Single-residue changes in a minibinder designed against the fluoride channel FluC

Target, the fluoride-specific ion channel FluC from a Planctomycetota bacterium: MVKDLISVGLGGALGAMARYLVGHLAQRFLGTGFPWGTLAANISGCFLIGLAYGLLQTAEASTPRLFIIVGVLGGFTTFSAFGYETLDLLKENGAGLAAANIGLQIAAGLSAVWLGQALSKTL

Starting design, a minibinder of 68 residues: DLKEKLEELRKENIEQIKKEIKELKEVIENAYGMSPETVVASVTSIIFMMIYHTINLVIIKDLLKELD

Predicted structure:
Amino acid sequence: MVKDLISVGLGGALGAMARYLVGHLAQRFLGTGFPWGTLAANISGCFLIGLAYGLLQTAEASTPRLFIIVGVLGGFTTFSAFGYETLDLLKENGAGLAAANIGLQIAAGLSAVWLGQALSKTL
Amino acid sequence: DLKEKLEELRKENIEQIKKEIKELKEVIENAYGMSPETVVASVTSIIFMMIYHTINLVIIKDLLKELD
Repeated sequence: MVKDLISVGLGGALGAMARYLVGHLAQRFLGTGFPWGTLAANISGCFLIGLAYGLLQTAEASTPRLFIIVGVLGGFTTFSAFGYETLDLLKENGAGLAAANIGLQIAAGLSAVWLGQALSKTL
Repeated sequence: DLKEKLEELRKENIEQIKKEIKELKEVIENAYGMSPETVVASVTSIIFMMIYHTINLVIIKDLLKELD
């Protein structure tokens, strides 16, 4: 129990820090008009979690996965930032961009999970 | 001939993904000597390349299914 909580916590810290840096880089190179950082983090995190779950089931998992799945990927992806940024887009830029963010996050995120799982079955 | 080309392309995409997994492992193992921004940018870029190659594999699988 304590060992599991420490693993989740350390993974979560690393994941959240990585997400912050993705956001910073996206803001620097892609601008502030659209939340590209959150989109990139969620798409890549969704792909990785689809891959991780598929591989762990196939590998007859004897290896603890709390650090990666619950910790790192849990901290790296974010629904709360997506939600707030969608509201901010609606207020600042209008319904068009807010709808685009909703559509992209949902469609690309779910597609990324399916692709990650599909890749795990190929490997 | 078309089927043979598709099988070859499928193998090439699988090999690219294996290479990308190796690169990801190397970035993580050598992260200590890199700036945090460089590590995150590298990891994220590699993952999107893996997504690209995985999309290709799905398309190739569908095309091969139609040739059978």

The site is a mostly helical, largely nonpolar surface of FluC, formed by residues from the stretches A18 to L25, A40 to L51 and W114 to L123. The binder's second helix supplies most of the contacts, while its first helix reaches target L119 and T122. All structures here are predicted, and every statement about binding is computed from them rather than measured. Each step makes one change to the working design, the best binder so far, and is judged against it.

Step 1 is I51M, in the second helix, where the isoleucine rests against target F47. Predicted affinity is about the same, and I51 stays. The methionine variant has no reliable pose, so it is unclear whether its flexible side chain takes over that contact.

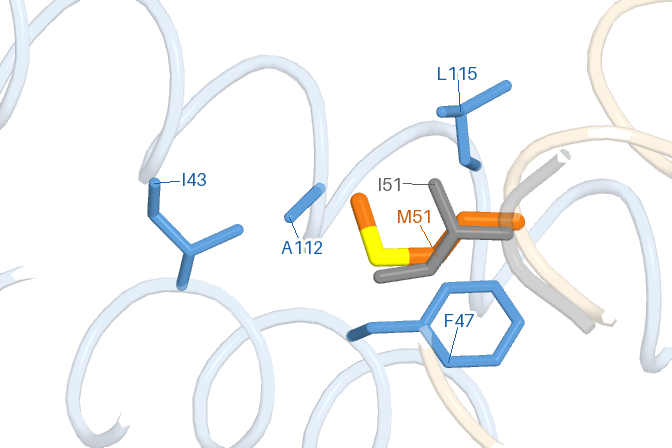
Close-up of I51M, with the old side chain in gray, the new one in orange and target I43, F47, A112 and L115 in blue. In every panel, a dashed line is a polar contact in that particular model; only those that persist from model to model count as bonds in the text.

Step 2, A41N, replaces a second-helix alanine that only grazes target L25. The variant is expected to be a weaker binder and is dropped. Its placement is uncertain, but a polar amide may be a poor neighbor for leucine, and asparagine also favors a helix less than alanine does.

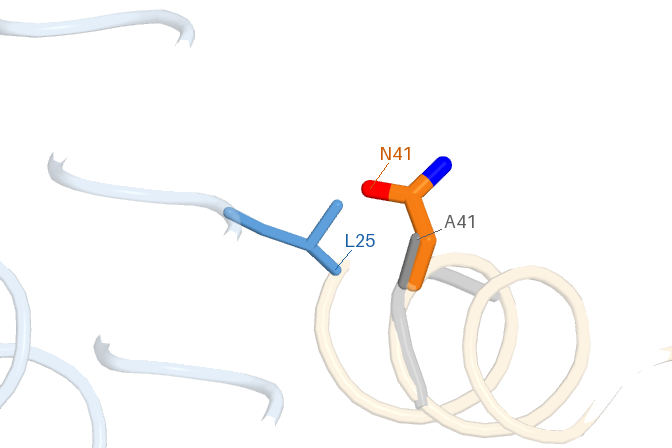
A41N beside target L25.

In step 3, T54V alters a second-helix threonine that contacts target F47, L115 and L119. Predicted affinity falls, so T54 is retained. Valine is similar in size and would seem to suit these nonpolar neighbors, and without a dependable pose the result goes unexplained.

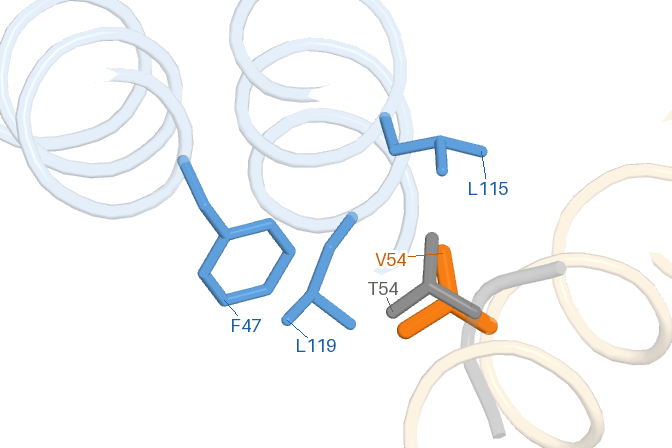
T54V among target F47, L115 and L119.

Step 4 is A41W, at the alanine lying just within reach of target L25. Predicted binding is essentially unchanged, and the alanine remains. The model cannot place this variant with confidence, leaving no evidence that the large ring finds a useful contact.

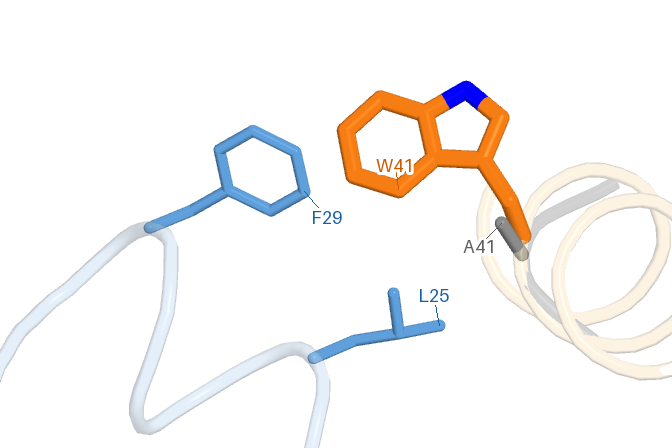
A41W with target L25 and F29.

Step 5, I51Y, puts an aromatic residue in place of the isoleucine that meets target F47. The change is predicted to diminish binding and is not kept. No trustworthy pose emerges, though tyrosine may be too bulky, or its hydroxyl too polar, for this position.

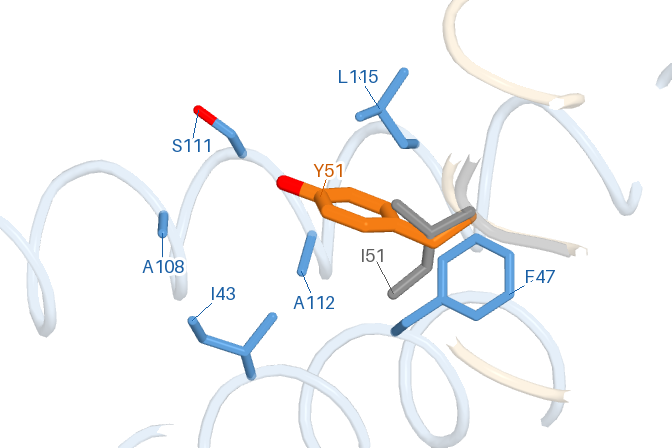
I51Y with nearby target residues, including I43, F47, S111 and L115.

Step 6 makes M50N in the second helix, where the methionine also lies against target F47. A weaker binder is expected, and M50 stays. The new contacts are unresolved, but the short, polar asparagine probably cannot cover the phenyl ring as methionine does.

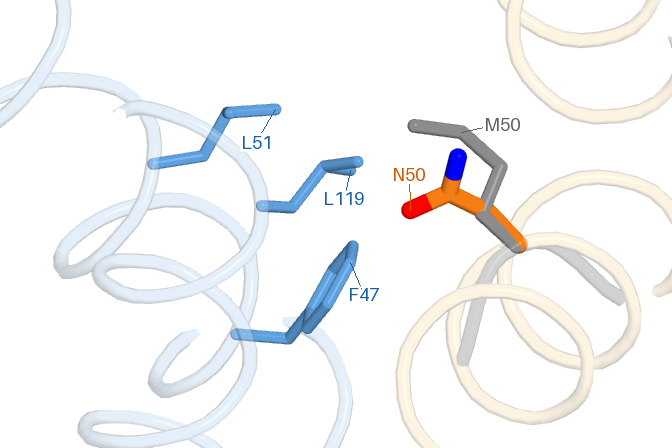
M50N laid onto the earlier design's pose, with target F47, L51 and L119.

In step 7, E37Y replaces a glutamate near the start of the second helix that hydrogen-bonds to target H24 and contacts L25. Predicted affinity holds roughly level, and the change is not adopted. Tyrosine could in principle trade a polar interaction for nonpolar contact, but the pose is too uncertain to show this.

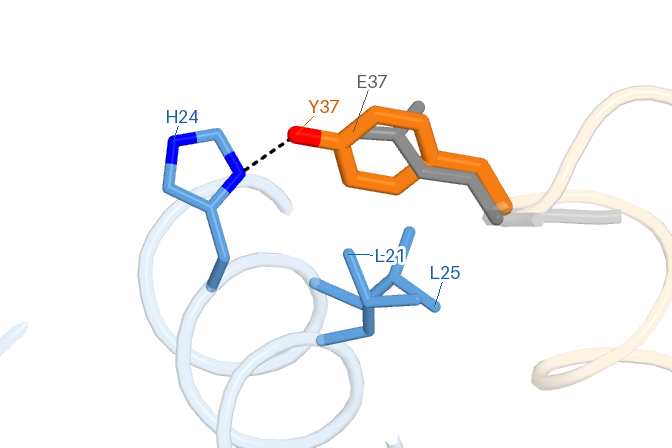
E37Y near target L21, H24 and L25.

Step 8 is L57M, farther along the second helix, where the leucine only brushes target L119 and T122. Predicted affinity rises sharply, and the variant becomes the working design. M57 sits against target T122. Its unbranched side chain may settle more easily here than leucine does, although this modest difference in contact hardly accounts for so large a gain.

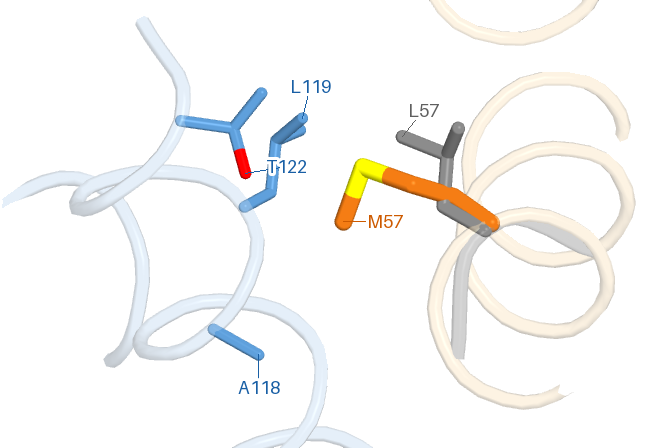
L57M with target A118, L119 and T122.

Step 9, I51L, exchanges the isoleucine on target F47 for its isomer. The result is expected to be a far weaker binder and is discarded. L51 still meets F47 and also reaches target L115. At the other end of the helix, however, binder E37 loses the hydrogen bond to target H24 and the salt bridge to R28 that it makes in the working design, and contacts L21 instead. The altered branching may shift how the whole helix lies, so that an added local contact comes at a cost elsewhere.

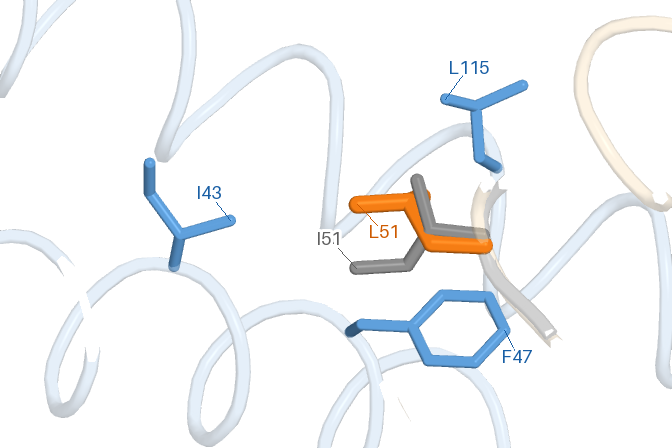
I51L among target I43, F47 and L115.

Step 10 moves to the first helix with I14F, where the isoleucine contacts target T122. This is predicted to diminish binding greatly, and I14 is kept. The variant cannot be positioned reliably. One possibility is that the rigid phenyl ring does not fit the space that isoleucine occupies.

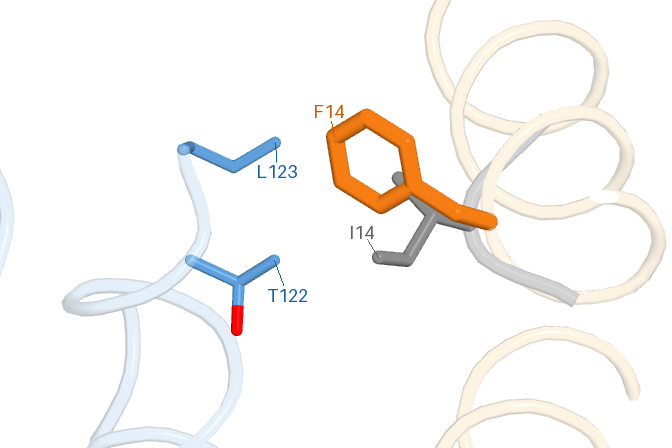
I14F beside target T122 and L123.

In step 11, I55V shortens a second-helix isoleucine that leans on target L115. Predicted affinity falls steeply, and the change is set aside. Valine has just one carbon fewer, which suggests that the full reach of isoleucine matters, though there is no firm pose to confirm it.

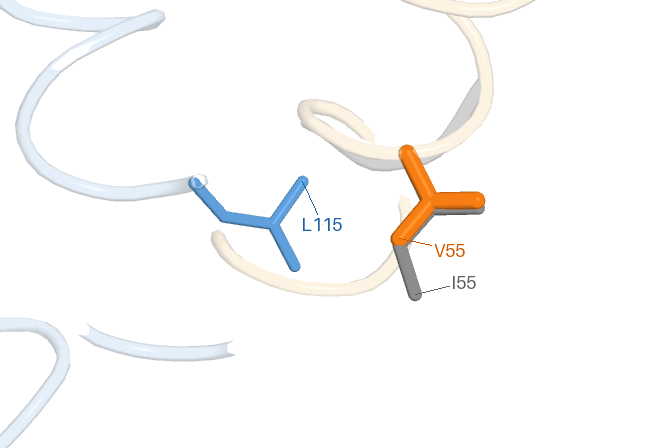
I55V next to target L115.

Step 12 is T44L, at a second-helix threonine that makes only slight contact with target V22. The change is predicted to boost binding and joins L57M in the working design. L44 now rests against V22, and the likely reason for the gain is that a larger, nonpolar side chain fills space beside the valine that threonine leaves open.

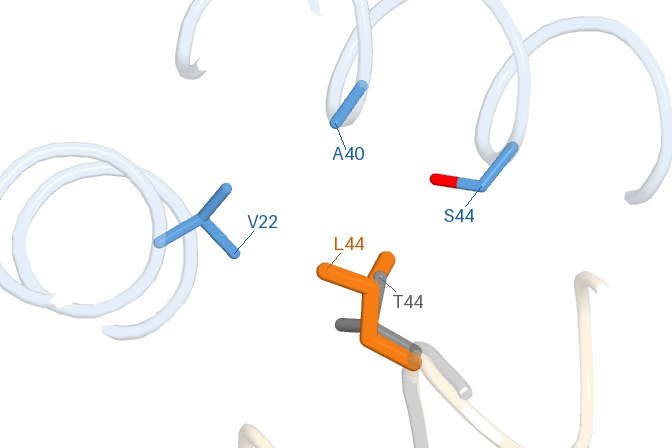
T44L with target V22, A40 and S44.

Step 13, T54E, replaces the threonine that now contacts target F47 and L115. The variant is expected to be a much weaker binder, so T54 stays. Its pose is uncertain, but burying a carboxylate among these nonpolar residues would probably be costly. Since valine also lowers predicted affinity, the position may depend on both the small size and the hydroxyl of threonine.

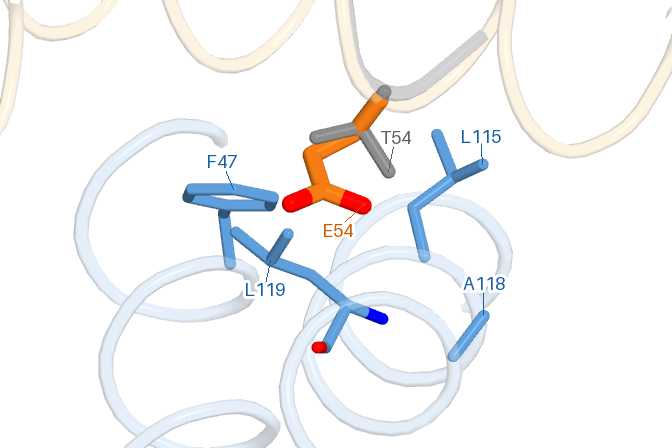
T54E laid onto the earlier design's pose, with target F47, L115, A118 and L119.

Step 14 applies E37Y to the working design carrying T44L/L57M, in which the glutamate hydrogen-bonds to target H24 and forms a salt bridge with R28. Predicted affinity falls by a wide margin, and E37 is retained. Y37 lies against target L21, H24 and L25 but makes neither polar interaction. The same change is about neutral in step 7, where the starting design has no salt bridge to lose, which may explain the difference.

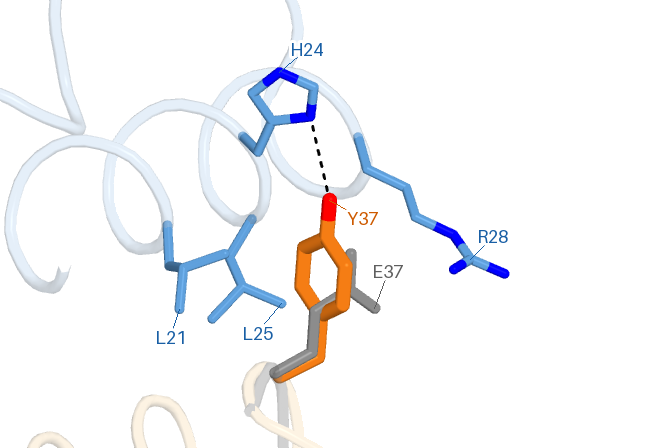
E37Y with target L21, H24, L25 and R28.

In step 15, I51T places a smaller, polar residue where isoleucine meets target F47. A large drop in binding is predicted, and the working design is unchanged. No dependable pose is available. Threonine keeps the branching of isoleucine close to the backbone but offers less nonpolar surface, so that branching alone appears insufficient.

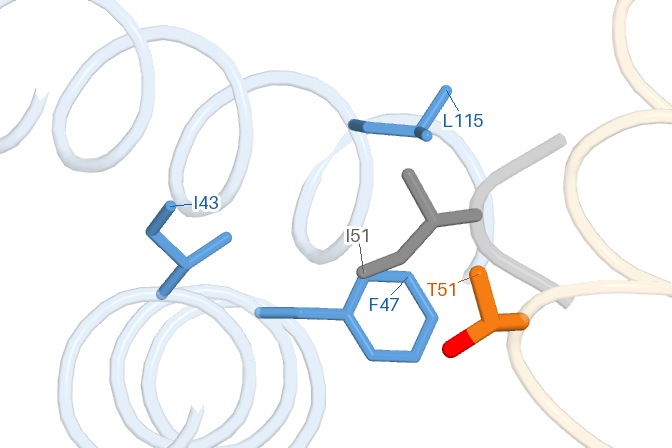
I51T near target I43, F47 and L115.

Step 16 is F48M, at a second-helix phenylalanine that covers target A40, I43 and S44. The change is predicted to diminish binding and is not carried forward. M48 only skims A40 and S44 and no longer meets I43, suggesting that the broad ring fills this patch better than a slender chain can.

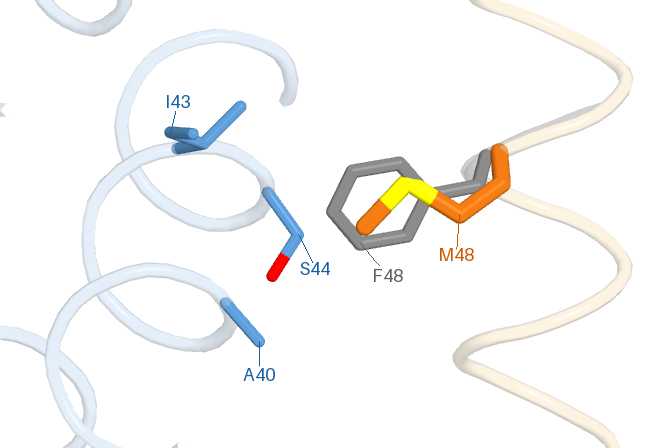
F48M over target A40, I43 and S44.

Step 17, L44K, replaces the leucine introduced against target V22. Predicted affinity falls sharply, so L44 remains. The lysine variant has no well-defined placement, but a charge is probably unwelcome beside the valine, consistent with leucine also being preferred to the polar threonine.

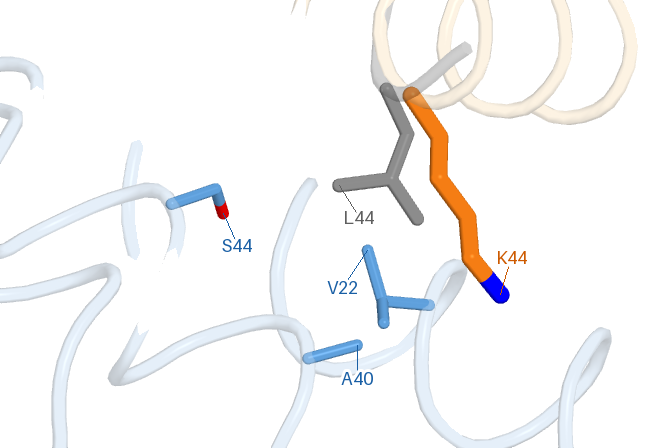
L44K laid onto the earlier design's pose, with target V22, A40 and S44.

In step 18, I17L changes a first-helix isoleucine that contacts target L119. The variant is expected to be a far weaker binder and is dropped. L17 still meets L119, so the contacts do not explain the loss. The different side-chain shape might affect how the binder's two helices fit together.

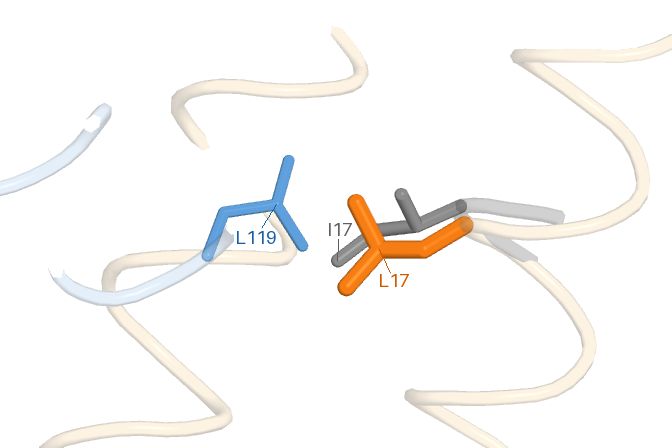
I17L beside target L119.

Step 19 is M57I, at the methionine that sits against target T122. Predicted affinity rises, and isoleucine enters the working design. I57 itself only grazes T122, but binder T54 regains its contact with target L119. The benefit may therefore be indirect, with the shape of residue 57 influencing how this end of the helix settles. Contact with T122 alone cannot explain why isoleucine is favored over methionine, and methionine over leucine.

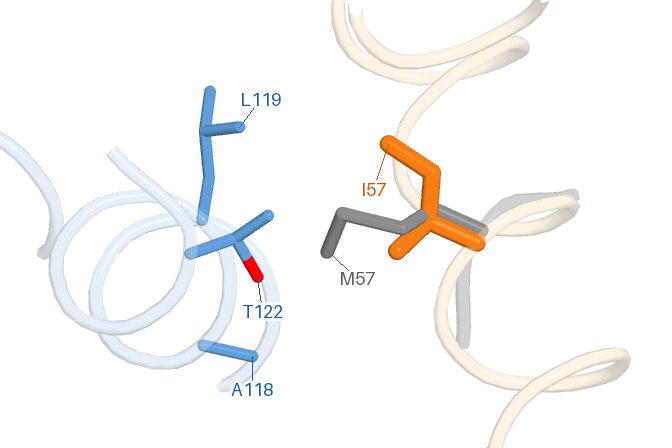
M57I with target A118, L119 and T122.

The best design overall carries T44L/L57I. It has a confidently predicted interface and is expected to be a far stronger binder than the starting design.

Final design: DLKEKLEELRKENIEQIKKEIKELKEVIENAYGMSPETVVASVLSIIFMMIYHTINIVIIKDLLKELD

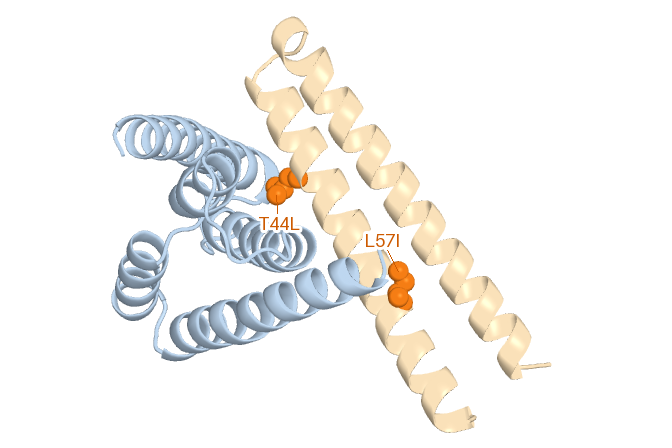
The whole final complex, with the target in pale blue, the binder in pale orange and the side chains changed by T44L/L57I as orange spheres.

The predictions favor a binder that lays a long, closely fitted nonpolar helical face across this site. At one end, binder V40 contacts target A18, L21, V22 and L25, and binder L44 adds to the cover of V22. In the middle, binder I47 meets target S44 and L48, binder F48 spans target A40, I43 and S44, and binder M50, I51 and T54 gather around target F47. At the other end, binder T54, I55 and V58 engage the patch formed by target W114, L115 and L119, while I14 and I17 of the first helix reach target T122 and L119. The roles of binder V40, I47 and V58 rest on modelled contacts alone, since none is varied.

Among the side chains tried, the predictions prefer leucine at binder position 44, an aromatic ring at 48, methionine at 50, threonine at 54 and isoleucine at 14, 17, 55 and 57. At 51, only methionine matches isoleucine, and at 41 tryptophan offers nothing over alanine, both judged in the starting design and with uncertain poses. Glutamate is favored over tyrosine at 37 when it pairs with target H24 and R28. That pairing does not appear essential, however, because E37 in the final design simply rests against target L21.

The changes to avoid, by these predictions, are new polar or charged residues along the nonpolar face at 41, 44, 50, 51 and 54, aromatic rings in place of I14 or I51, and smaller side chains at 48 or 55. Nonpolar character alone is not enough. Changes as conservative as I17L, I51L and I55V greatly lower predicted affinity, so this surface appears to select for the shape of a side chain as well as its chemistry.